The target is an SRPBCC domain-containing protein from Arthrobacter.

Target sequence: MPLTSVSTADGSLLISWAFSAPAQAVWAGFTDAALLSQWLGRSLECEARTGGTIVVDHSGGYLSRSVITDMDEPRRLATSWEFPEEPESRISIRLGDTEAGAVMDFVHYGLGTLVDSYGPGWITHLVYLEAAVAGAAIPAAQFWPLHSTFETLYTASVAADAVTG

Starting minibinder: MNIFKKKSIPLAKKILKKMMKKLENSDADIYEVGQESIKFLEKNSKGKYSPIELLFVLTLVYEYLIKYEVERRKK

This is the structural model for those sequences.
Amino acid sequence: MPLTSVSTADGSLLISWAFSAPAQAVWAGFTDAALLSQWLGRSLECEARTGGTIVVDHSGGYLSRSVITDMDEPRRLATSWEFPEEPESRISIRLGDTEAGAVMDFVHYGLGTLVDSYGPGWITHLVYLEAAVAGAAIPAAQFWPLHSTFETLYTASVAADAVTG
Amino acid sequence: MNIFKKKSIPLAKKILKKMMKKLENSDADIYEVGQESIKFLEKNSKGKYSPIELLFVLTLVYEYLIKYEVERRKK
Repeated sequence: MPLTSVSTADGSLLISWAFSAPAQAVWAGFTDAALLSQWLGRSLECEARTGGTIVVDHSGGYLSRSVITDMDEPRRLATSWEFPEEPESRISIRLGDTEAGAVMDFVHYGLGTLVDSYGPGWITHLVYLEAAVAGAAIPAAQFWPLHSTFETLYTASVAADAVTG
Repeated sequence: MNIFKKKSIPLAKKILKKMMKKLENSDADIYEVGQESIKFLEKNSKGKYSPIELLFVLTLVYEYLIKYEVERRKK
């Protein structure tokens, strides 16, 4: 089961994901420019070291900029996240090997009211990451149709929780 | 959570089997099976599964598609 948990707490998004690939392979997905380009967006900069910068073009000059603030390969990566017209936020990634591959705990802190717009986005990107690290990258053209479905399901799940509350 | 995992695996396999059969006479990319799986879920799961369950199932469908594509690329 790839997606094992998705939740929000205090303006942060929390995702747990089980990969078939080992932690070192998943790590390469976050730190290798060629792999980044297969799942997150076109890599313009990828300096895989503490204080290094990761810059990704998400299409049409819509850039994310991250500074690596903590790095302990292949177990832990923390970055800032800066995206146009949004407050700066932070990402924390923890990886652990399992018998079946790896588990990841992914946390995007400081999203505030943006948590529910980022939820579907990261779930879609993590499907793409799993394909990329497996050597079977999904074509970029299929991203937005898949994202649209994840967004519909995610939004309905949040609305169902609100109704029962 | 365990009960969703037990139900999700059979559902994901059922979806994949049906969608692969629908596309067997096509040169379509294997990941187009994923897009057809979405249509199948919308049509055949209404009222049977919660939105969060379907979200988990669809990610599992894509894990199976990735495994199929990896094996297909080895030939």

Every structure and binding outcome here comes from computation, not measurement.

## Step 1

Is Pro51→Leu/Tyr62→Leu something I'd regret ordering?

Prediction: Probably; binding gets worse. On binder helix 3, position 51 loses the target's Leu153 and Ser157, while position 62 trades target Ile138 for Phe150. Either change could be responsible. Only improvements carry forward, so the starting design stays.

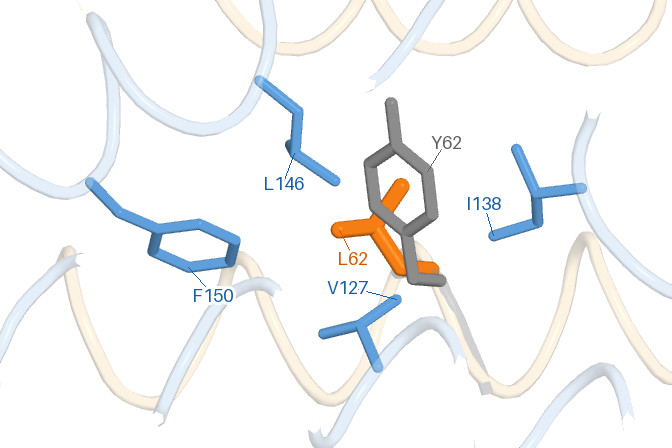
Tyr62→Leu beside target Ile138 and Phe150, with the old side chain gray, the new one orange and target residues blue. Only one of the repeated predictions is pictured each time, with dashes for its possible hydrogen bonds; some don't hold up in repeat predictions, and the text doesn't count them.

## Step 2

Does Phe4→Tyr/Lys5→Pro/Thr59→Asn bind better or worse than the best design so far?

Prediction: Neither; it's about the same. In helix 1, contact with target Met1 passes from position 5 to 4. In helix 3, Asn59 loses target Trp17 but hydrogen-bonds to the target's Leu3 backbone, which may compensate.

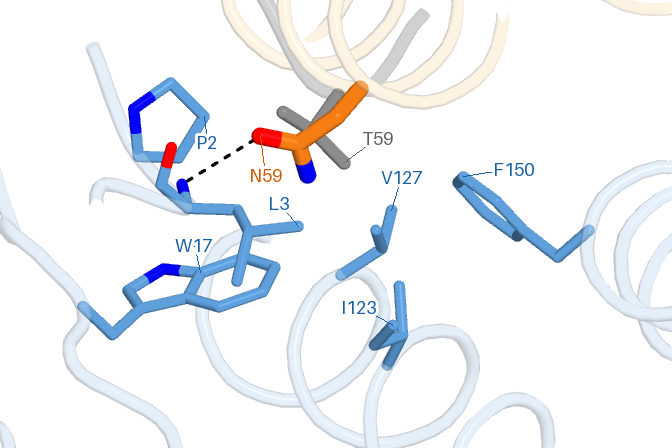
Thr59→Asn near target Leu3, Trp17 and Phe150.

## Step 3

Should I expect Glu32→Gly/Leu58→Val/Arg73→Gly to leave binding intact, or change it?

Prediction: Leave it intact. The smaller Val58 still reaches target Phe150, and helix 2's Glu32 had little contact to lose. Binder Arg73's hydrogen bond to the target's Gly135 backbone appears dispensable.

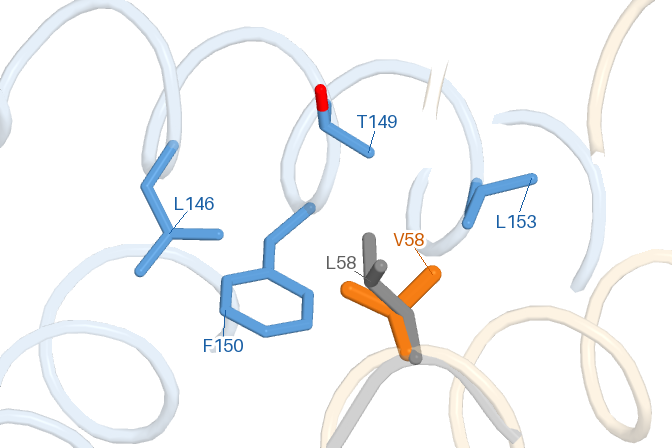
Leu58→Val beside target Thr149 and Phe150.

## Step 4

With Asp29→Tyr/Leu58→Ala/Tyr62→Arg, would binding suffer?

Prediction: Yes, it would. Arg62 hydrogen-bonds to target Gln142, but brings a charge beside the target's nonpolar Val127 and Leu146, a plausible cost. Ala58 offers target Phe150 less surface, and the binder's loop residue Tyr29 makes no lasting contact.

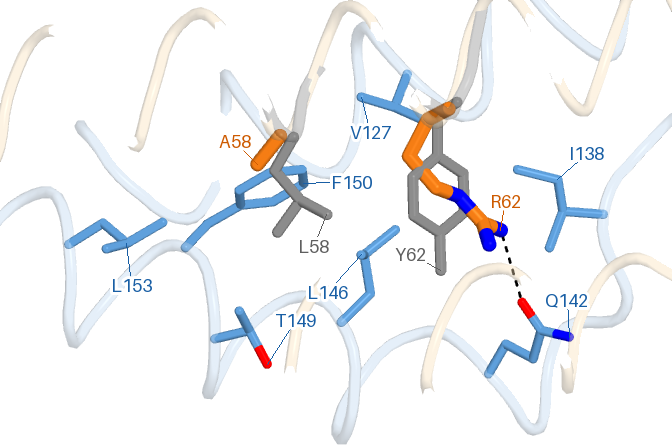
Tyr62→Arg and Leu58→Ala near target Val127, Gln142 and Phe150.

## Step 5

Does Glu32→Gly/Ile66→Tyr favor binding or disfavor it?

Prediction: Neither, it seems. Helix 3's Tyr66 adds a hydrogen bond to target Glu130 and reaches target Ala134, with no evident payoff. Binder position 32 still only grazes the target.

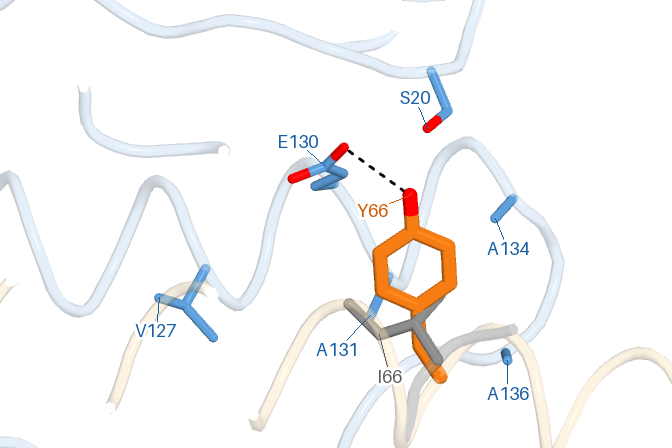
Ile66→Tyr beside target Glu130, Ala131 and Ala134.

## Step 6

How does Leu58→Val/Tyr62→Met/Glu69→Tyr alter recognition of the target?

Prediction: Recognition improves. Along helix 3, Val58 adds target Thr149, Met62 keeps target Val127 and Leu146 while releasing Ile138, and Tyr69 rests on target Ala136 as the glutamate did. Flexible methionine and one fewer charge may suit this largely nonpolar surface, though no change is isolated. All three carry forward.

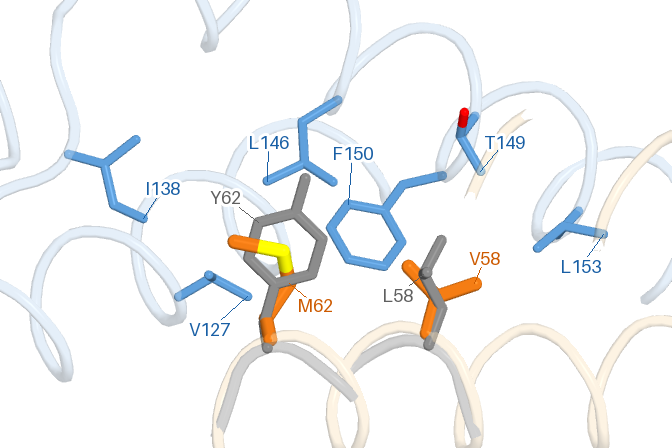
Tyr62→Met and Leu58→Val near target Val127, Leu146 and Thr149.

## Step 7

Would I regret ordering Val58→Arg/Lys67→Met?

Prediction: Probably; binding gets much worse. Arg58 hydrogen-bonds to target Thr149 but lies against the target's Phe150 and Leu153, where burying a charge is likely costly. Further along helix 3, positions 63 and 67 both lose hydrogen bonds to target Ser20.

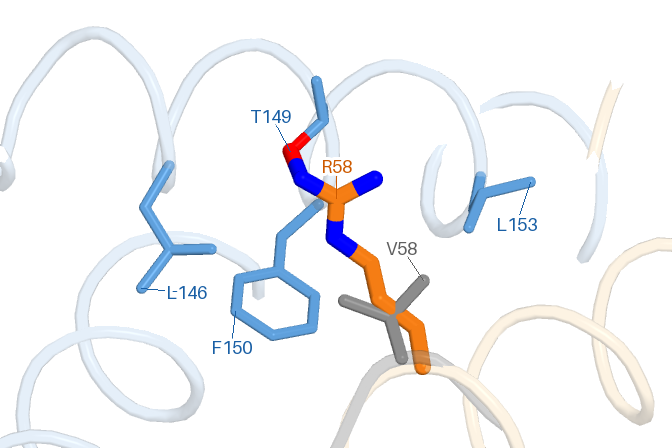
Val58→Arg beside target Thr149, Phe150 and Leu153.

## Step 8

Does Ser8→Asn/Glu32→Arg/Thr59→Leu bind better or worse than the best design so far?

Prediction: Worse; binding drops sharply. Leu59 exchanges target Trp17 for Ile123, while Asn8 and Arg32 hold no stable contacts. Similarly sized asparagine was tolerated at 59, so lost polarity may matter more than added bulk.

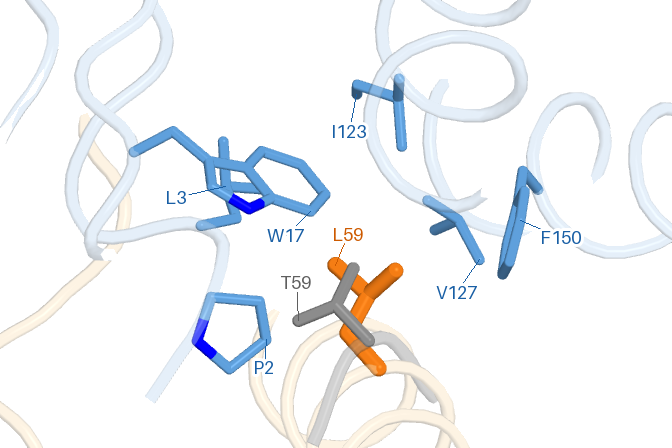
Thr59→Leu near target Leu3, Trp17 and Ile123.

## Step 9

Should Tyr31→Phe/Ile52→Lys/Met62→Ser leave binding intact, or change it?

Prediction: Leave it intact. Without its hydroxyl, helix 2's residue 31 loses a hydrogen bond to the target's Ala136 backbone, and Ser62 no longer reaches target Leu146. A salt bridge from helix 3's Lys52 to target Asp161 may offset both.

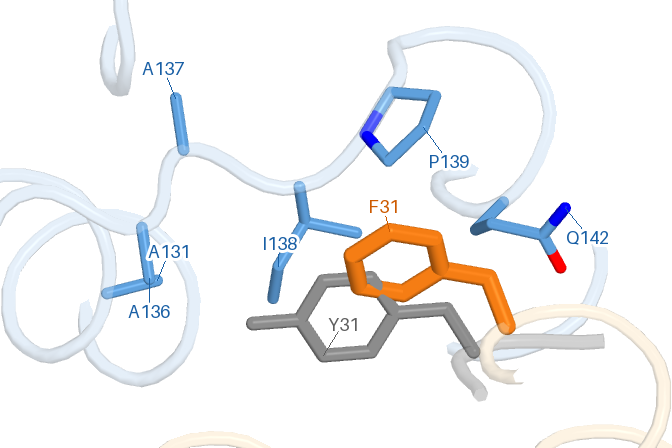
Tyr31→Phe beside target Ala136, Ile138 and Pro139.

## Step 10

If Ile52→Met/Tyr69→Asn were made, would binding suffer?

Prediction: No, it would hold steady. Met52 keeps target Ser157 and adds Val6, while Asn69 only brushes target Ala136. The gain and loss, at opposite ends of helix 3, may cancel.

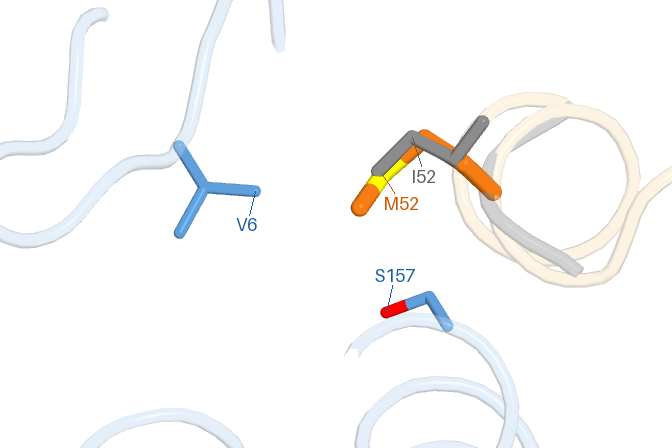
Ile52→Met near target Val6 and Ser157.

## Step 11

Does Phe56→His/Val61→Thr/Tyr64→Phe favor binding or disfavor it?

Prediction: Apparently neither. His56 preserves the ring's contacts with target Leu3 and Thr4, adding target Met1 and a backbone hydrogen bond. The other two helix 3 positions stay off the interface.

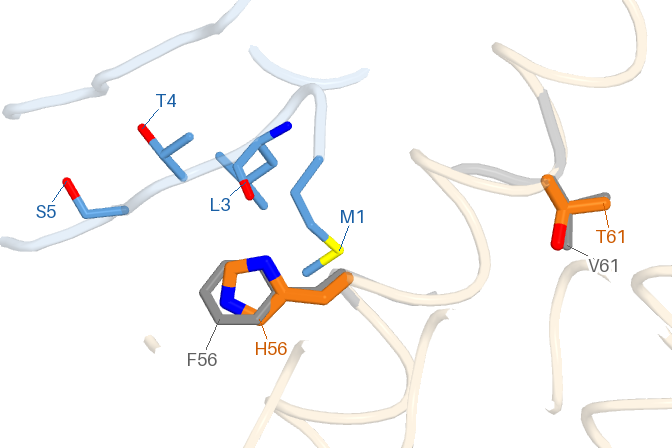
Phe56→His and Val61→Thr with target Met1, Leu3 and Thr4.

## Step 12

How does Lys5→Asn/Glu42→Gln/Val70→Ile affect recognition?

Prediction: Recognition is unchanged. Helix 2's Gln42 keeps the hydrogen bond to target Thr149, suggesting the charge is unnecessary. Ile70, late in helix 3, settles against target Ala136, and binder position 5 remains peripheral.

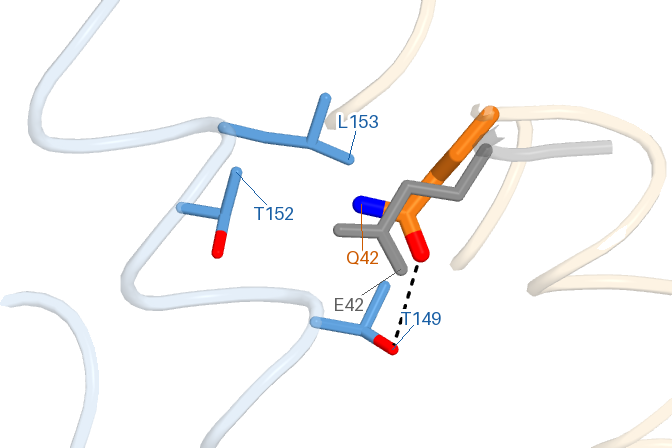
Glu42→Gln beside target Thr149, Thr152 and Leu153.

## Step 13

Is Ser8→His/Ile52→Thr an order I'd regret?

Prediction: Not really; binding is unchanged. His8 lets go of target Met1, which binder Phe4 picks up, and Thr52 scarcely reaches target Ser157. Neither original contact looks essential.

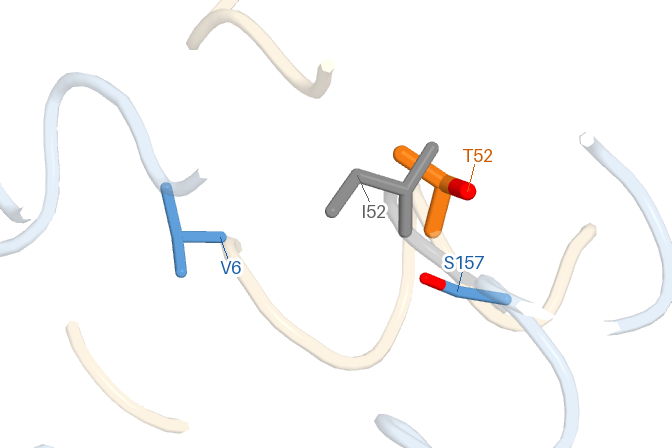
Ile52→Thr near target Val6 and Ser157.

## Step 14

Would Gln35→Leu/Leu55→Thr/Leu60→Asn bind better or worse than the best design so far?

Prediction: About the same. Helix 2's Leu35 trades a hydrogen bond to the target's Pro145 backbone for contact with neighboring Leu146. On helix 3, Thr55 loses target Leu3, Ile123 and Leu153, and Asn60 loses target Pro2. The contacts don't explain why this costs so little.

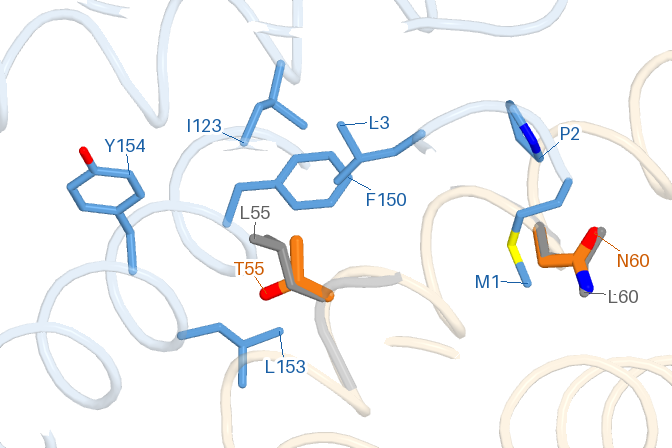
Leu55→Thr and Leu60→Asn near target Met1, Pro2, Leu3 and Phe150.

## Step 15

Should I expect Tyr31→Leu/Pro51→Phe/Thr59→Val to preserve binding, or change it?

Prediction: Change it, much for the worse. Leu31 abandons the target's loop at Ala136, Ile138 and Pro139. Phe51 and Val59 keep their predecessors' contacts, but lack proline's rigidity and threonine's hydroxyl, respectively. Any of the three could contribute.

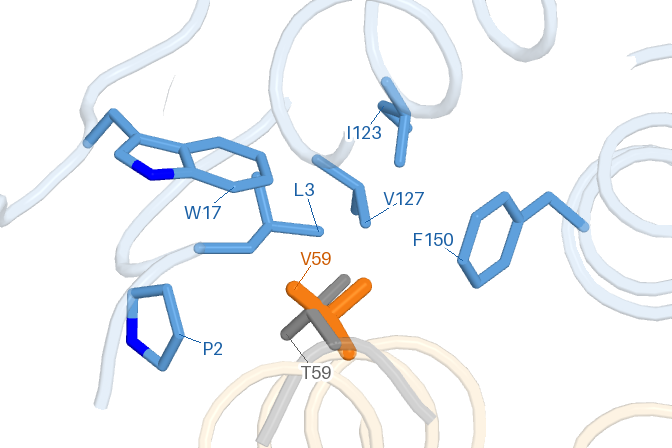
Thr59→Val near target Pro2, Leu3, Trp17 and Phe150.

## Step 16

Would binding suffer with Glu42→Asn/Phe56→Lys/Leu60→Ile?

Prediction: Yes, it would weaken. The shorter Asn42 loses the hydrogen bond to target Thr149, and Ile60 loses target Pro2. Lys56 bonds to the target's Thr4 backbone, but may be a poor substitute for a ring against target Leu3.

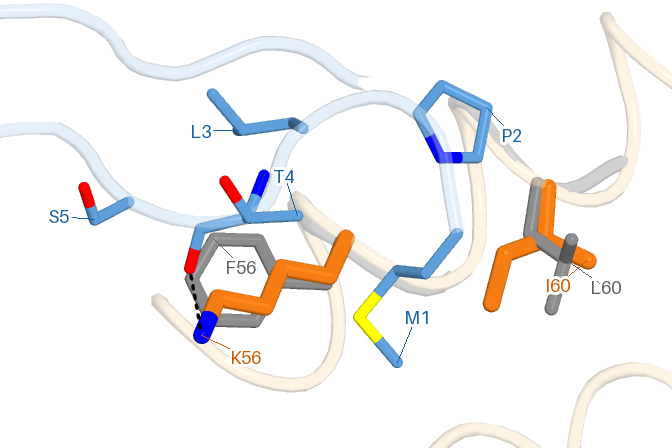
Phe56→Lys and Leu60→Ile beside target Pro2, Leu3 and Thr4.

## Step 17

Does Ser8→Ile/Gln35→Gly favor binding or disfavor it?

Prediction: It favors binding. Helix 1's Ile8 gives target Met1 a more hydrophobic partner, while Gly35 gives up the hydrogen bond to target Pro145. Binder Phe56 also reaches that methionine, so better packing there is one possible reason. Both changes carry forward.

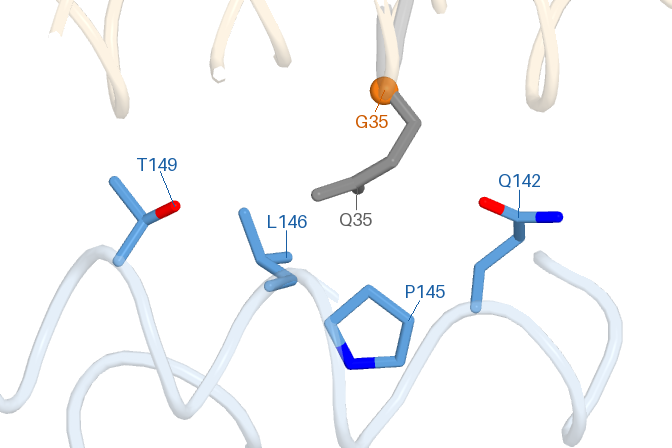
Gln35→Gly near target Pro145 and Leu146.

## Step 18

How does Ser26→Thr/Glu42→Val/Glu63→His alter the way the binder recognizes the target?

Prediction: Recognition improves. Helix 3's Glu63 sat near another negative charge, target Glu130; His63 hydrogen-bonds to it instead, probably relieving repulsion. Val42 swaps a hydrogen bond to target Thr149 for nonpolar contact with target Leu153, and the binder's loop residue Thr26 stays off the interface. The credit can't be divided, and all three are kept.

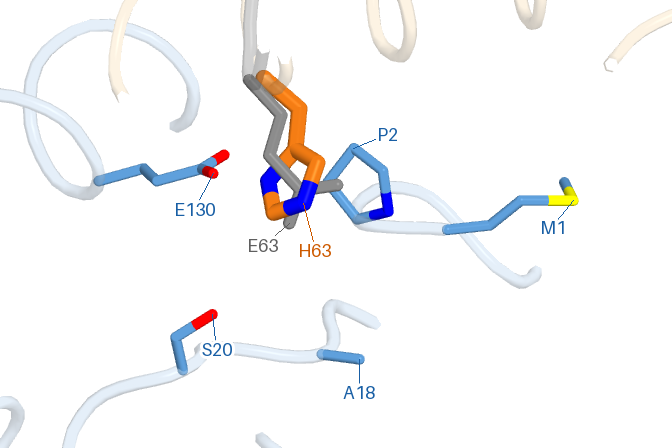
Glu63→His beside target Pro2, Ser20 and Glu130.

## What this target wants

The best design combines steps 6, 17 and 18. It is predicted to bind far better than the start, with a confidently modelled interface.

Final sequence: MNIFKKKIIPLAKKILKKMMKKLENTDADIYEVGGESIKFLVKNSKGKYSPIELLFVVTLVMHYLIKYYVERRKK

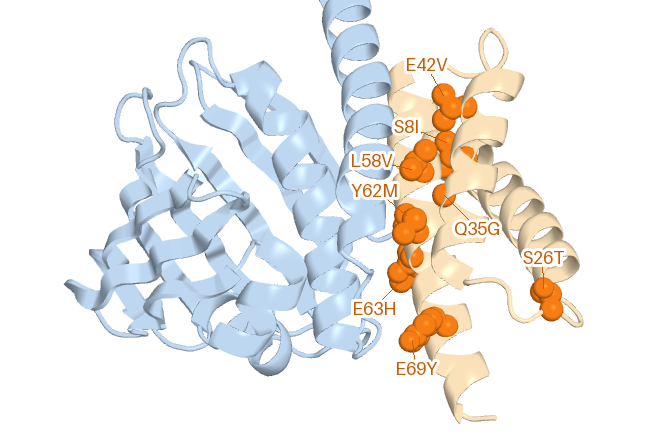
The final complex, with the target pale blue, the binder pale orange and side chains that differ from the start as orange spheres.

Binder helix 3 carries most of the interface. There, the predictions favor uncharged side chains at 58 and 62, such as valine against target Phe150 and methionine against target Val127. They also favor a ring at 56, a small polar residue at 59 beside target Leu3, and histidine over glutamate at 63, facing target Glu130. On the other helices, they lean toward an aromatic at 31 against target Ile138, and hydrophobic residues at 8 and 42 against target Met1 and Leu153. Binder position 52 tolerates variety.

The predictions argue against arginine at 58 or 62, lysine at 56, leucine or valine at 59, and replacing binder Pro51. Because every step combines changes, each of these preferences remains an inference.